Q: The target is 4a-hydroxytetrahydrobiopterin dehydratase from a Gammaproteobacteria bacterium, and the binder is a nanobody; each chain is numbered sequentially.
Target sequence: MNENWVERKRPIRLERRIEFDDYEQTREFLDQAADLSEAESYYPDLSFSRTHVSVALHVQEGKKKIGKKILRFAELMDAIVPSLHKLDGTSEIVGK
Starting nanobody: QVQLVESGGGSVQAGGSLRLSCAASGVISGIVDMGWFRQAPGKQREFVAAINIDDGETYYADSVKGRFTITRDNAKNTMYLQMDSLKPEDTAVYYCNAIKRVRGGWLKDYWGQGTQVTVSS

Co-folded model of the target and the binder:
């Protein structure tokens, strides 16, 4: 599992908070995330502000653990991020 | 399910002003962000300005900061872009955009048909 994602329980999910330099980067990420979701038929829980996106990838209905589809989605989403992983005092990392 | 209709485009001389409008209709509950993008001939679409619906915070591309002002009339479900001190490089088709929270936190974009802005030198 990528160090950028934190596995949580109750409910079982992967979480990542992604920081961006400005709103334009944030919107570019959101646009590409929407395209990815449609291509993979998987729709994460997203929230966003001007310079961040918070993502939760929940297990699919009836599953008991993070499966390969969700791990693949997490890797594909990481590839969208405009910079390599960033560490800044949060529990996740995204580059600038 | 969401329809966005732009208006207010046209031709002006450099230094002039225009005000664009974008009226939202349909199932508009769940819209969390609205904004403007533009596309000049032979270029990629670029961000211009946005407003967050929940807190009213506004954001601008560096190229328009200080010249353009985005506002929203909650009662009319209409967003405006006041464009002052227009330059020939502002010539483009301007598109209204809205982001709606649809299902399970999934965010989806909606786009208007676009309105032409032409700035003559």
């Amino acid at each position: 599992m990528n160090e950028n994602w934190v596995e949580r329980k109750r409910p079982i999910r992967l979480e990542r908070r992604i920081e961006f330099d400005d709103y334009e980067q944030t919107r570019e990420f959101l646009d590409q995330a929407a395209d990815l979701s449609e291509a993979e038929s998987y729709y994460p829980d997203l929230s966003f502000s001007r310079t961040h996106v918070s993502v939760a990838l929940h297990v699919q209905e009836g599953k008991k653990k993070i499966g390969k589809k969700i791990l693949r989605f997490a890797e594909l989403m990481d590839a969208i991020v405009p910079s390599l992983h960033k560490l800044d005092g949060t529990s996740e990392i995204v580059g600038k | 399910q969401v329809q966005l209709v732009e208006s207010g485009g046209g031709s002006v001389q450099a230094g002039g002003s225009l005000r664009l409008s974008c009226a939202a209709s349909g199932v508009i509950s769940g819209i969390v962000d609205m904004g403007w993008f533009r596309q000049a001939p032979g270029k990629q679409r670029e961000f211009v300005a946005a407003i967050n619906i929940d807190d009213g915070e506004t954001y601008y591309a560096d190229s328009v900061k200080g010249r353009f002002t985005i506002t929203r009339d909650n009662a009319k479900n209409t967003m405006y872009l006041q464009m002052d001190s227009l330059k020939p490089e502002d010539t483009a088709v301007y598109y209204c955009n809205a982001i709606k929270r649809v299902r399970g936190g999934w965010l989806k974009d909606y786009w208007g048909q676009g309105t032409q802005v032409t700035v003559s030198s």
All structures and binding effects here are computed estimates that only experiments could confirm. With the starting design as the parent, what happens to binding if we go with V to E at position 32 in CDR1 and G to A at position 105 in CDR3?

A: Binding is predicted to get weaker, so the starting design remains the parent. Neither it nor the variant has a pose reliable enough to read contacts from, so the drop has no structural explanation. The mutations swap a nonpolar side chain for a charged one and add a methyl group, and their effects can't be separated.

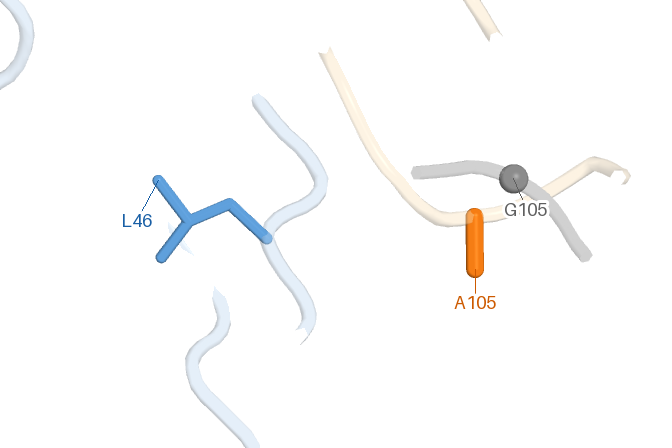
G to A at position 105, with the old side chain in gray, the new one in orange and target residue L46 in blue. In every panel, a dashed line is a polar contact in that particular model; only those that persist from model to model count as bonds in the text.

Q: Rate this trio: D to M at position 33 in CDR1, Y to R at position 59 in CDR2, and R to E at position 101 in CDR3. Helps, hurts, or neutral?

A: Hurts, by the model's estimate, and the parent is unchanged. Two of the three reverse or introduce charge, at 101 and 59, while the one at 33 removes it. With no trustworthy pose before or after, the contacts can't say which matters.

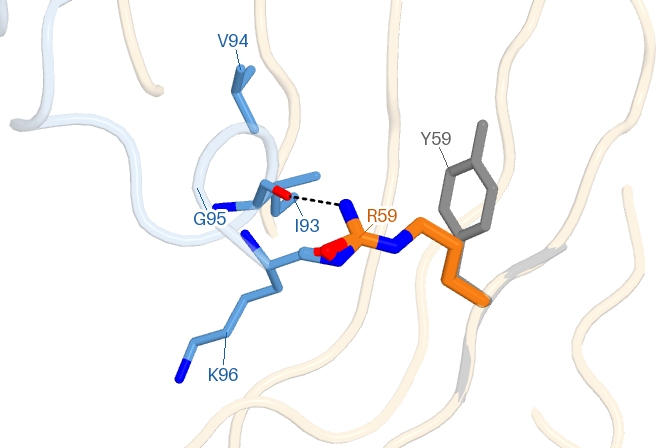
Y to R at position 59, drawn with target residues I93, V94, G95 and K96.

Q: Is binding to the target enhanced by the variant with N to D at position 97 and G to Y at position 104, both in CDR3?

A: No, it is predicted to be diminished, and the starting design is still the parent. One mutation adds a negative charge, the other a large aromatic ring where there was no side chain. The interface remains too uncertain to assign a cause.

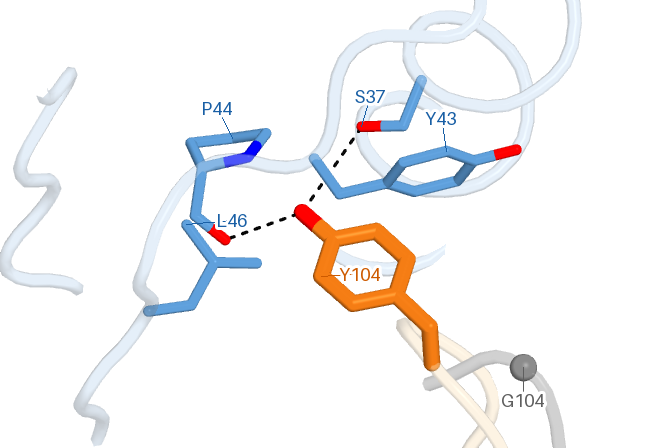
G to Y at position 104, drawn with target residues S37, Y43, P44 and L46.

Q: In the computational model, does pairing Y to V at position 59 in CDR2 with R to V at position 101 in CDR3 tighten or loosen the complex?

A: It loosens the complex, so the parent is kept. An aromatic residue and a positively charged one both become small and nonpolar. Again there are no dependable contacts on either side of the comparison, so the reason stays open.

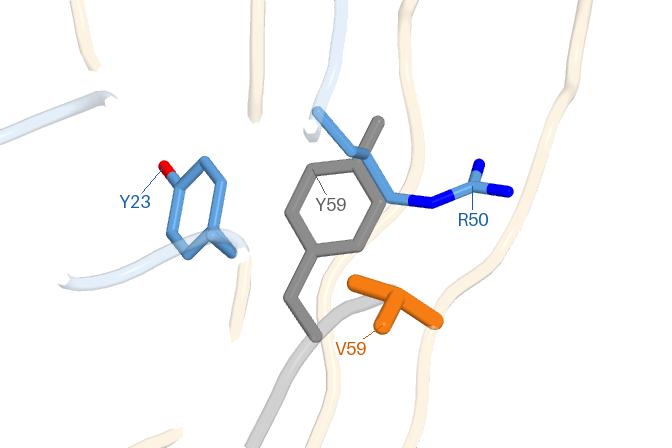
Y to V at position 59, drawn with target residues Y23 and R50.

Q: Is the variant with D to Q at position 33 in CDR1 and I to L at position 99 in CDR3 a stronger binder than the parent?

A: Yes, it is predicted to be stronger, and it becomes the new parent. It also brings an interface that can be read. Q33 hydrogen-bonds to Y23 and R27 on the target's helices, and L99 lies against R27 and strand residue F48. Glutamine is uncharged but can still hydrogen-bond, which may suit this spot. The two mutations came together, so they share the credit.

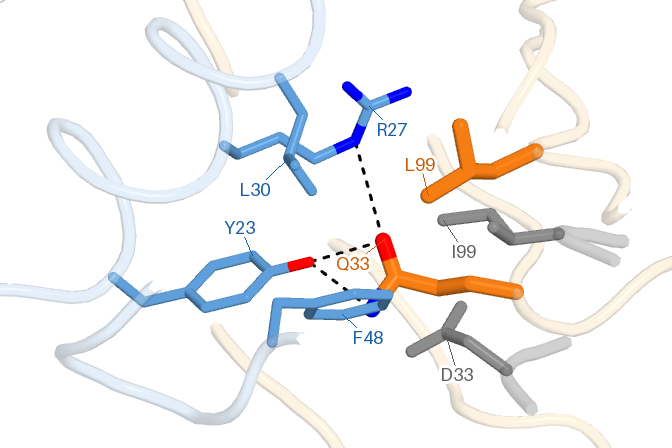
D to Q at position 33 and I to L at position 99, drawn with target residues Y23, R27, L30 and F48.

Q: With respect to the target, would G to N at position 104 and L to W at position 107, both in CDR3, be an improvement on this parent?

A: No, a step backward is predicted, and the parent stays. In the parent, G104 only grazes target residue D45, while L107 sits against L46 and F48 on the strands. The variant has no dependable pose. Tryptophan is much bulkier than leucine and may not fit there, though the asparagine could also contribute.

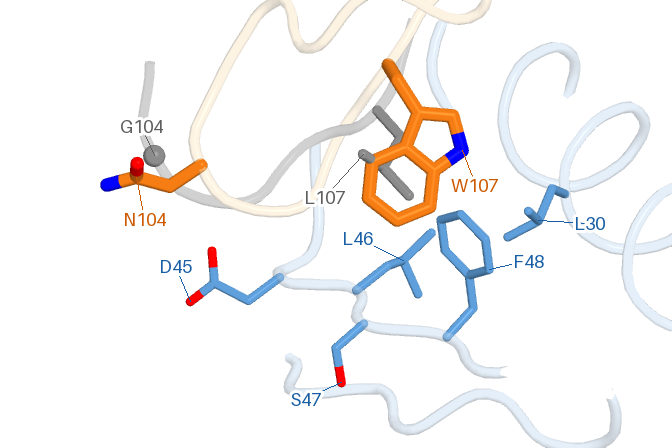
L to W at position 107 and G to N at position 104, drawn with target residues L30, D45, L46, S47 and F48.

Q: What happens to binding if we go with Y to F at position 59 in CDR2, plus L to D at position 99 and G to S at position 105 in CDR3?

A: It gets much weaker in the prediction, and the parent is retained. There, Y59 rests on Y23 and R50, L99 covers R27 and F48, and the backbone of G105 hydrogen-bonds to D45 and to the backbone of L46. None of this can be read reliably in the variant. A likely problem is the charged aspartate replacing a nonpolar side chain beside F48, but no single mutation is isolated.

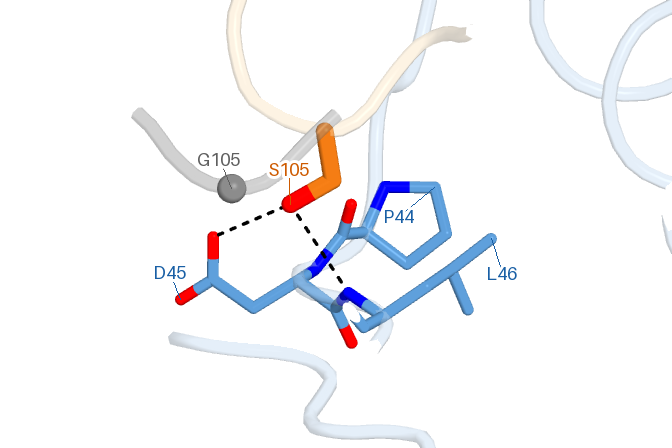
G to S at position 105, drawn with target residues P44, D45 and L46.

Q: Rate E to T at position 57 and Y to E at position 59, both in CDR2, combined with L to Y at position 99 in CDR3: helps, hurts, or neutral?

A: Hurts, and badly, according to the model; the parent holds. Its E57 forms a salt bridge with target R50, which Y59 also touches along with Y23, and L99 contacts R27 and F48. Threonine carries no charge to pair with R50, which may be part of the loss. The variant's own contacts are too uncertain to check this.

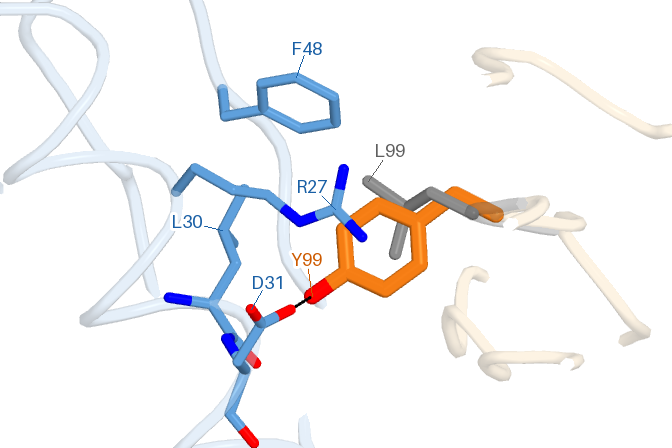
L to Y at position 99, drawn with target residues R27, L30, D31 and F48.

Q: Is binding enhanced by the variant with Y to W at position 59 in CDR2, L to S at position 107 and D to G at position 109 in CDR3?

A: No, it is strongly diminished in the prediction, so the parent doesn't change. D109 makes a salt bridge with target R27, despite lying near the like-charged D31. Glycine can't supply that charge, a plausible cost. The parent's Y59 contacts with Y23 and R50, and L107 contacts with L46 and F48, are also in doubt, as the variant lacks a reliable pose.

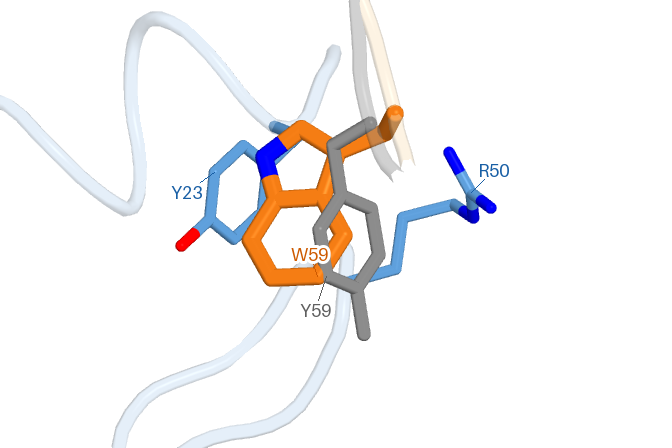
Y to W at position 59, laid onto the earlier design's pose, with target residues Y23 and R50.

Q: In the model, does A to G at position 50 and Y to Q at position 59, both in CDR2, together with L to F at position 99 in CDR3, tighten or loosen the complex?

A: It loosens the modelled complex severely, and the parent stands. A50 makes only slight contact with Y23, so the larger changes are at Y59, which lies on Y23 and R50, and L99, which lies on R27 and F48. Glutamine lacks tyrosine's aromatic ring, which may cost contact. That can't be the whole story at 59, since variants keeping a ring there also fare poorly.

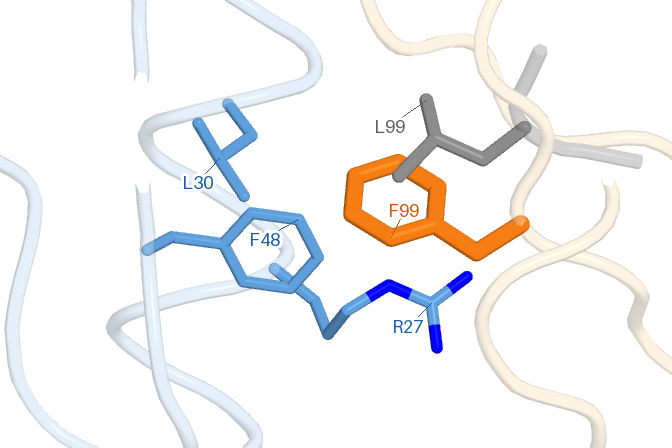
L to F at position 99, drawn with target residues R27, L30 and F48.

Q: Is the variant with V to I at position 32 in CDR1 and Y to T at position 59 in CDR2 a stronger binder than the parent?

A: No, it is predicted to be far weaker, leaving the parent in place. V32 touches F48, and isoleucine is a modest, still nonpolar enlargement. Threonine is a bigger departure: it is much smaller than tyrosine and may leave Y23 and R50 poorly covered. With no firm pose for the variant, that remains an inference.

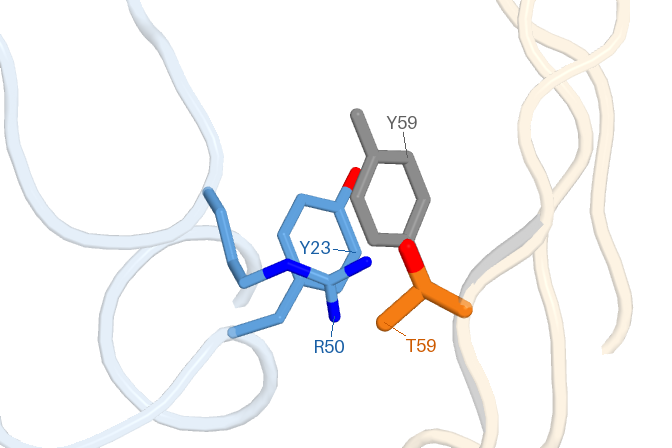
Y to T at position 59, laid onto the earlier design's pose, with target residues Y23 and R50.

Q: Would G to D at position 56 in CDR2, with G to A at position 105 and W to Y at position 106 in CDR3, be an improvement on the parent?

A: Yes, a large improvement is predicted, and this variant becomes the parent. The pose shifts. A105 now contacts P44 and L46, and its backbone bonds to that of P44 instead of to D45 and L46. Residue 106 keeps E38 and Y43 but trades S37 for A34. Q33 gains contact with Y23, while F37 loses R27 and L107 loses L46. Alanine's methyl group may add useful nonpolar contact. Position 56 has no steady target contact before or after, and the gain can't be divided among the three.

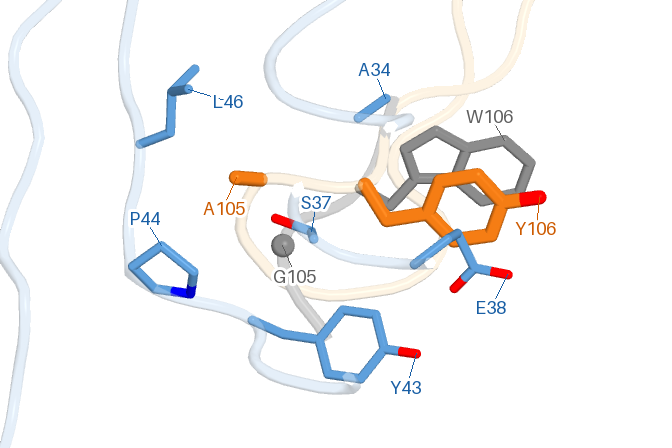
W to Y at position 106 and G to A at position 105, drawn with target residues A34, S37, E38, Y43, P44 and L46.

Q: From this new parent, what happens to binding if we go with Y to S at position 59 in CDR2, plus G to A at position 104 and Y to D at position 106 in CDR3?

A: It becomes far weaker in the prediction, and the parent is kept. Y106 lies against A34, E38 and Y43. Aspartate would put a negative charge near the negative E38, a likely penalty. Serine also gives up the tyrosine ring that meets Y23 and R50, while G104 has only faint contact with Y43 and P44. The variant has no settled pose to separate these effects.

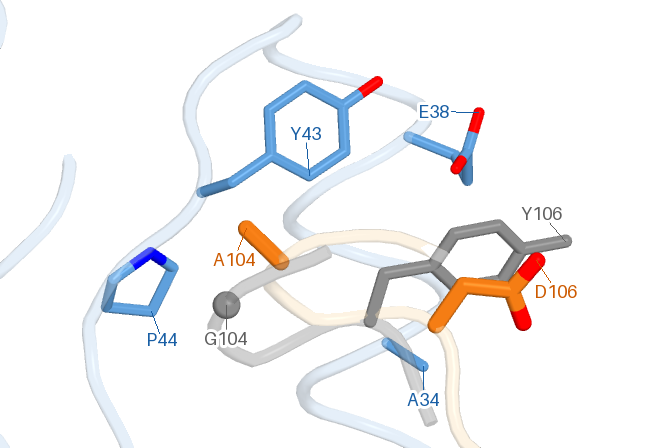
Y to D at position 106 and G to A at position 104, drawn with target residues A34, E38, Y43 and P44.

Q: Rate three CDR3 mutations, N to D at position 97, Y to W at position 106 and L to I at position 107: helps, hurts, or neutral?

A: Hurts, by a wide margin in the model, so the parent remains. Yet the contacts look respectable. D97 replaces a hydrogen bond to R27 with a salt bridge, W106 adds contact and a hydrogen bond to S37, and I107 trades L30 for L46 while keeping F48. Elsewhere, F37 reaches R27 and A50 reaches Y23. A105 loses its backbone bond to P44 and its contacts with P44 and L46, touching D45 instead. That loss may matter, but the contacts don't clearly explain so large a drop.

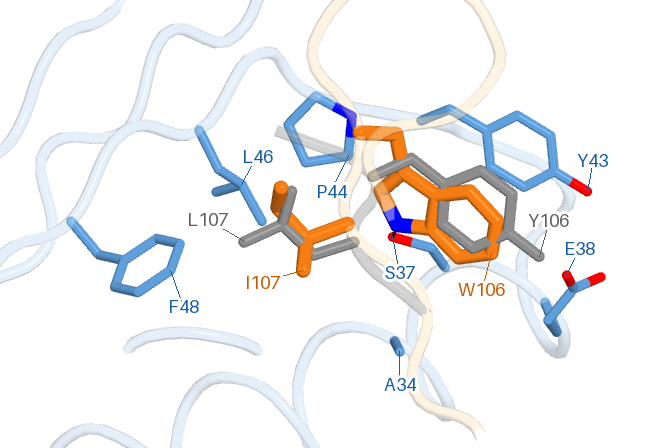
Y to W at position 106 and L to I at position 107, drawn with target residues A34, S37, E38, Y43, P44, L46 and F48.

Q: Is binding enhanced by the variant with R to P at position 103 and A to G at position 105, both in CDR3?

A: No, it is predicted to be greatly diminished, and the parent is unchanged. R103 lies along target Y43, a contact proline doesn't keep. G105 loses the backbone bond to P44 and only skims P44, D45 and L46. Losing nonpolar surface at 105 may contribute. The variant does gain a Y106 hydrogen bond to E38 and L107 contact with L46, but these evidently don't compensate in the model.

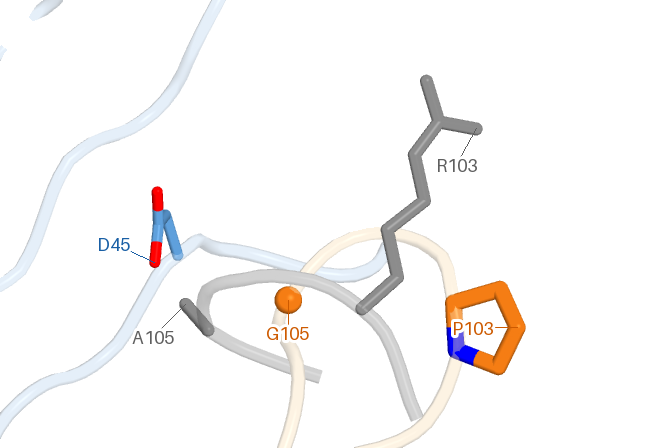
A to G at position 105 and R to P at position 103, drawn with target residue D45.

Q: In the model, does Y to P at position 59 in CDR2, with Y to F at position 106 and D to F at position 109 in CDR3, tighten or loosen the complex?

A: It loosens it dramatically, and the parent stays. Phenylalanine at 109 has no charge to pair with R27, a probable loss. At 106 the ring remains and only the hydroxyl goes, while at 59 proline removes the ring facing Y23 and R50. Without a reliable pose for the variant, the shares of blame are unknown.

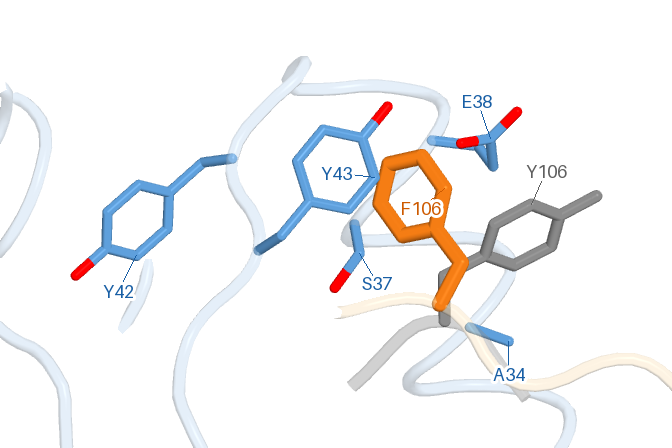
Y to F at position 106, laid onto the earlier design's pose, with target residues A34, S37, E38, Y42 and Y43.

Q: Which design finishes as the best?

A: The one carrying Q33, D56, L99, A105 and Y106, predicted to bind far more strongly than the starting design.
Final nanobody: QVQLVESGGGSVQAGGSLRLSCAASGVISGIVQMGWFRQAPGKQREFVAAINIDDDETYYADSVKGRFTITRDNAKNTMYLQMDSLKPEDTAVYYCNALKRVRGAYLKDYWGQGTQVTVSS

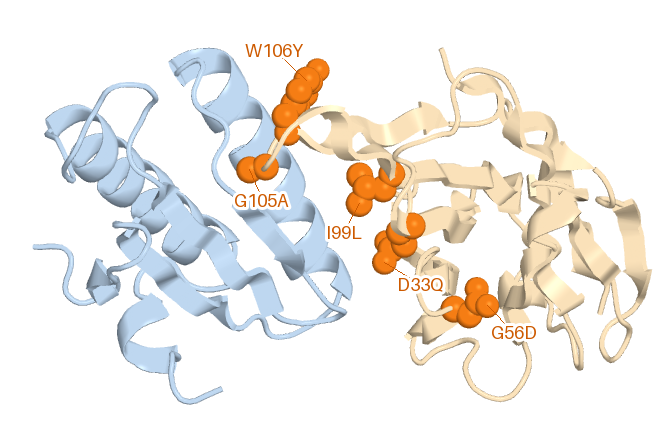
The whole final complex, with the target in pale blue, the binder in pale orange and the side chains that differ from the start as orange spheres.

Q: What does this target want from a binder?

A: The predictions favor nonpolar side chains against the strand residues L46 and F48. V32, L99 and L107 all meet F48, and A105 meets L46 and P44. Leucine is the best choice tried at 99 and 107; aspartate, tyrosine and phenylalanine at 99, and tryptophan, serine and isoleucine at 107, all appear in weaker variants. Alanine at 105 is favored only in context, since it also appears in a weaker variant of the starting design.

Around the helices, the need is for aromatic and polar partners. Y59 covers Y23 and R50, and none of its many replacements appears in a better variant. Unmutated F47, in the framework, also contacts Y23 and E24. Q33 hydrogen-bonds to Y23, N97 and D109 engage R27, and Y106 lies on A34, E38 and Y43. R103 also meets Y43, and R101 hydrogen-bonds to the backbone of L46.

What to avoid, on these predictions, is charge at 99 beside F48, a negative charge at 106 near E38, and loss of the negative charge at 109. A better-looking contact is no guarantee either: aspartate at 97 gains a salt bridge, yet its variant falls far behind. Nearly all these lessons come from mutations made together, so they are leads for single-mutation tests, not settled rules.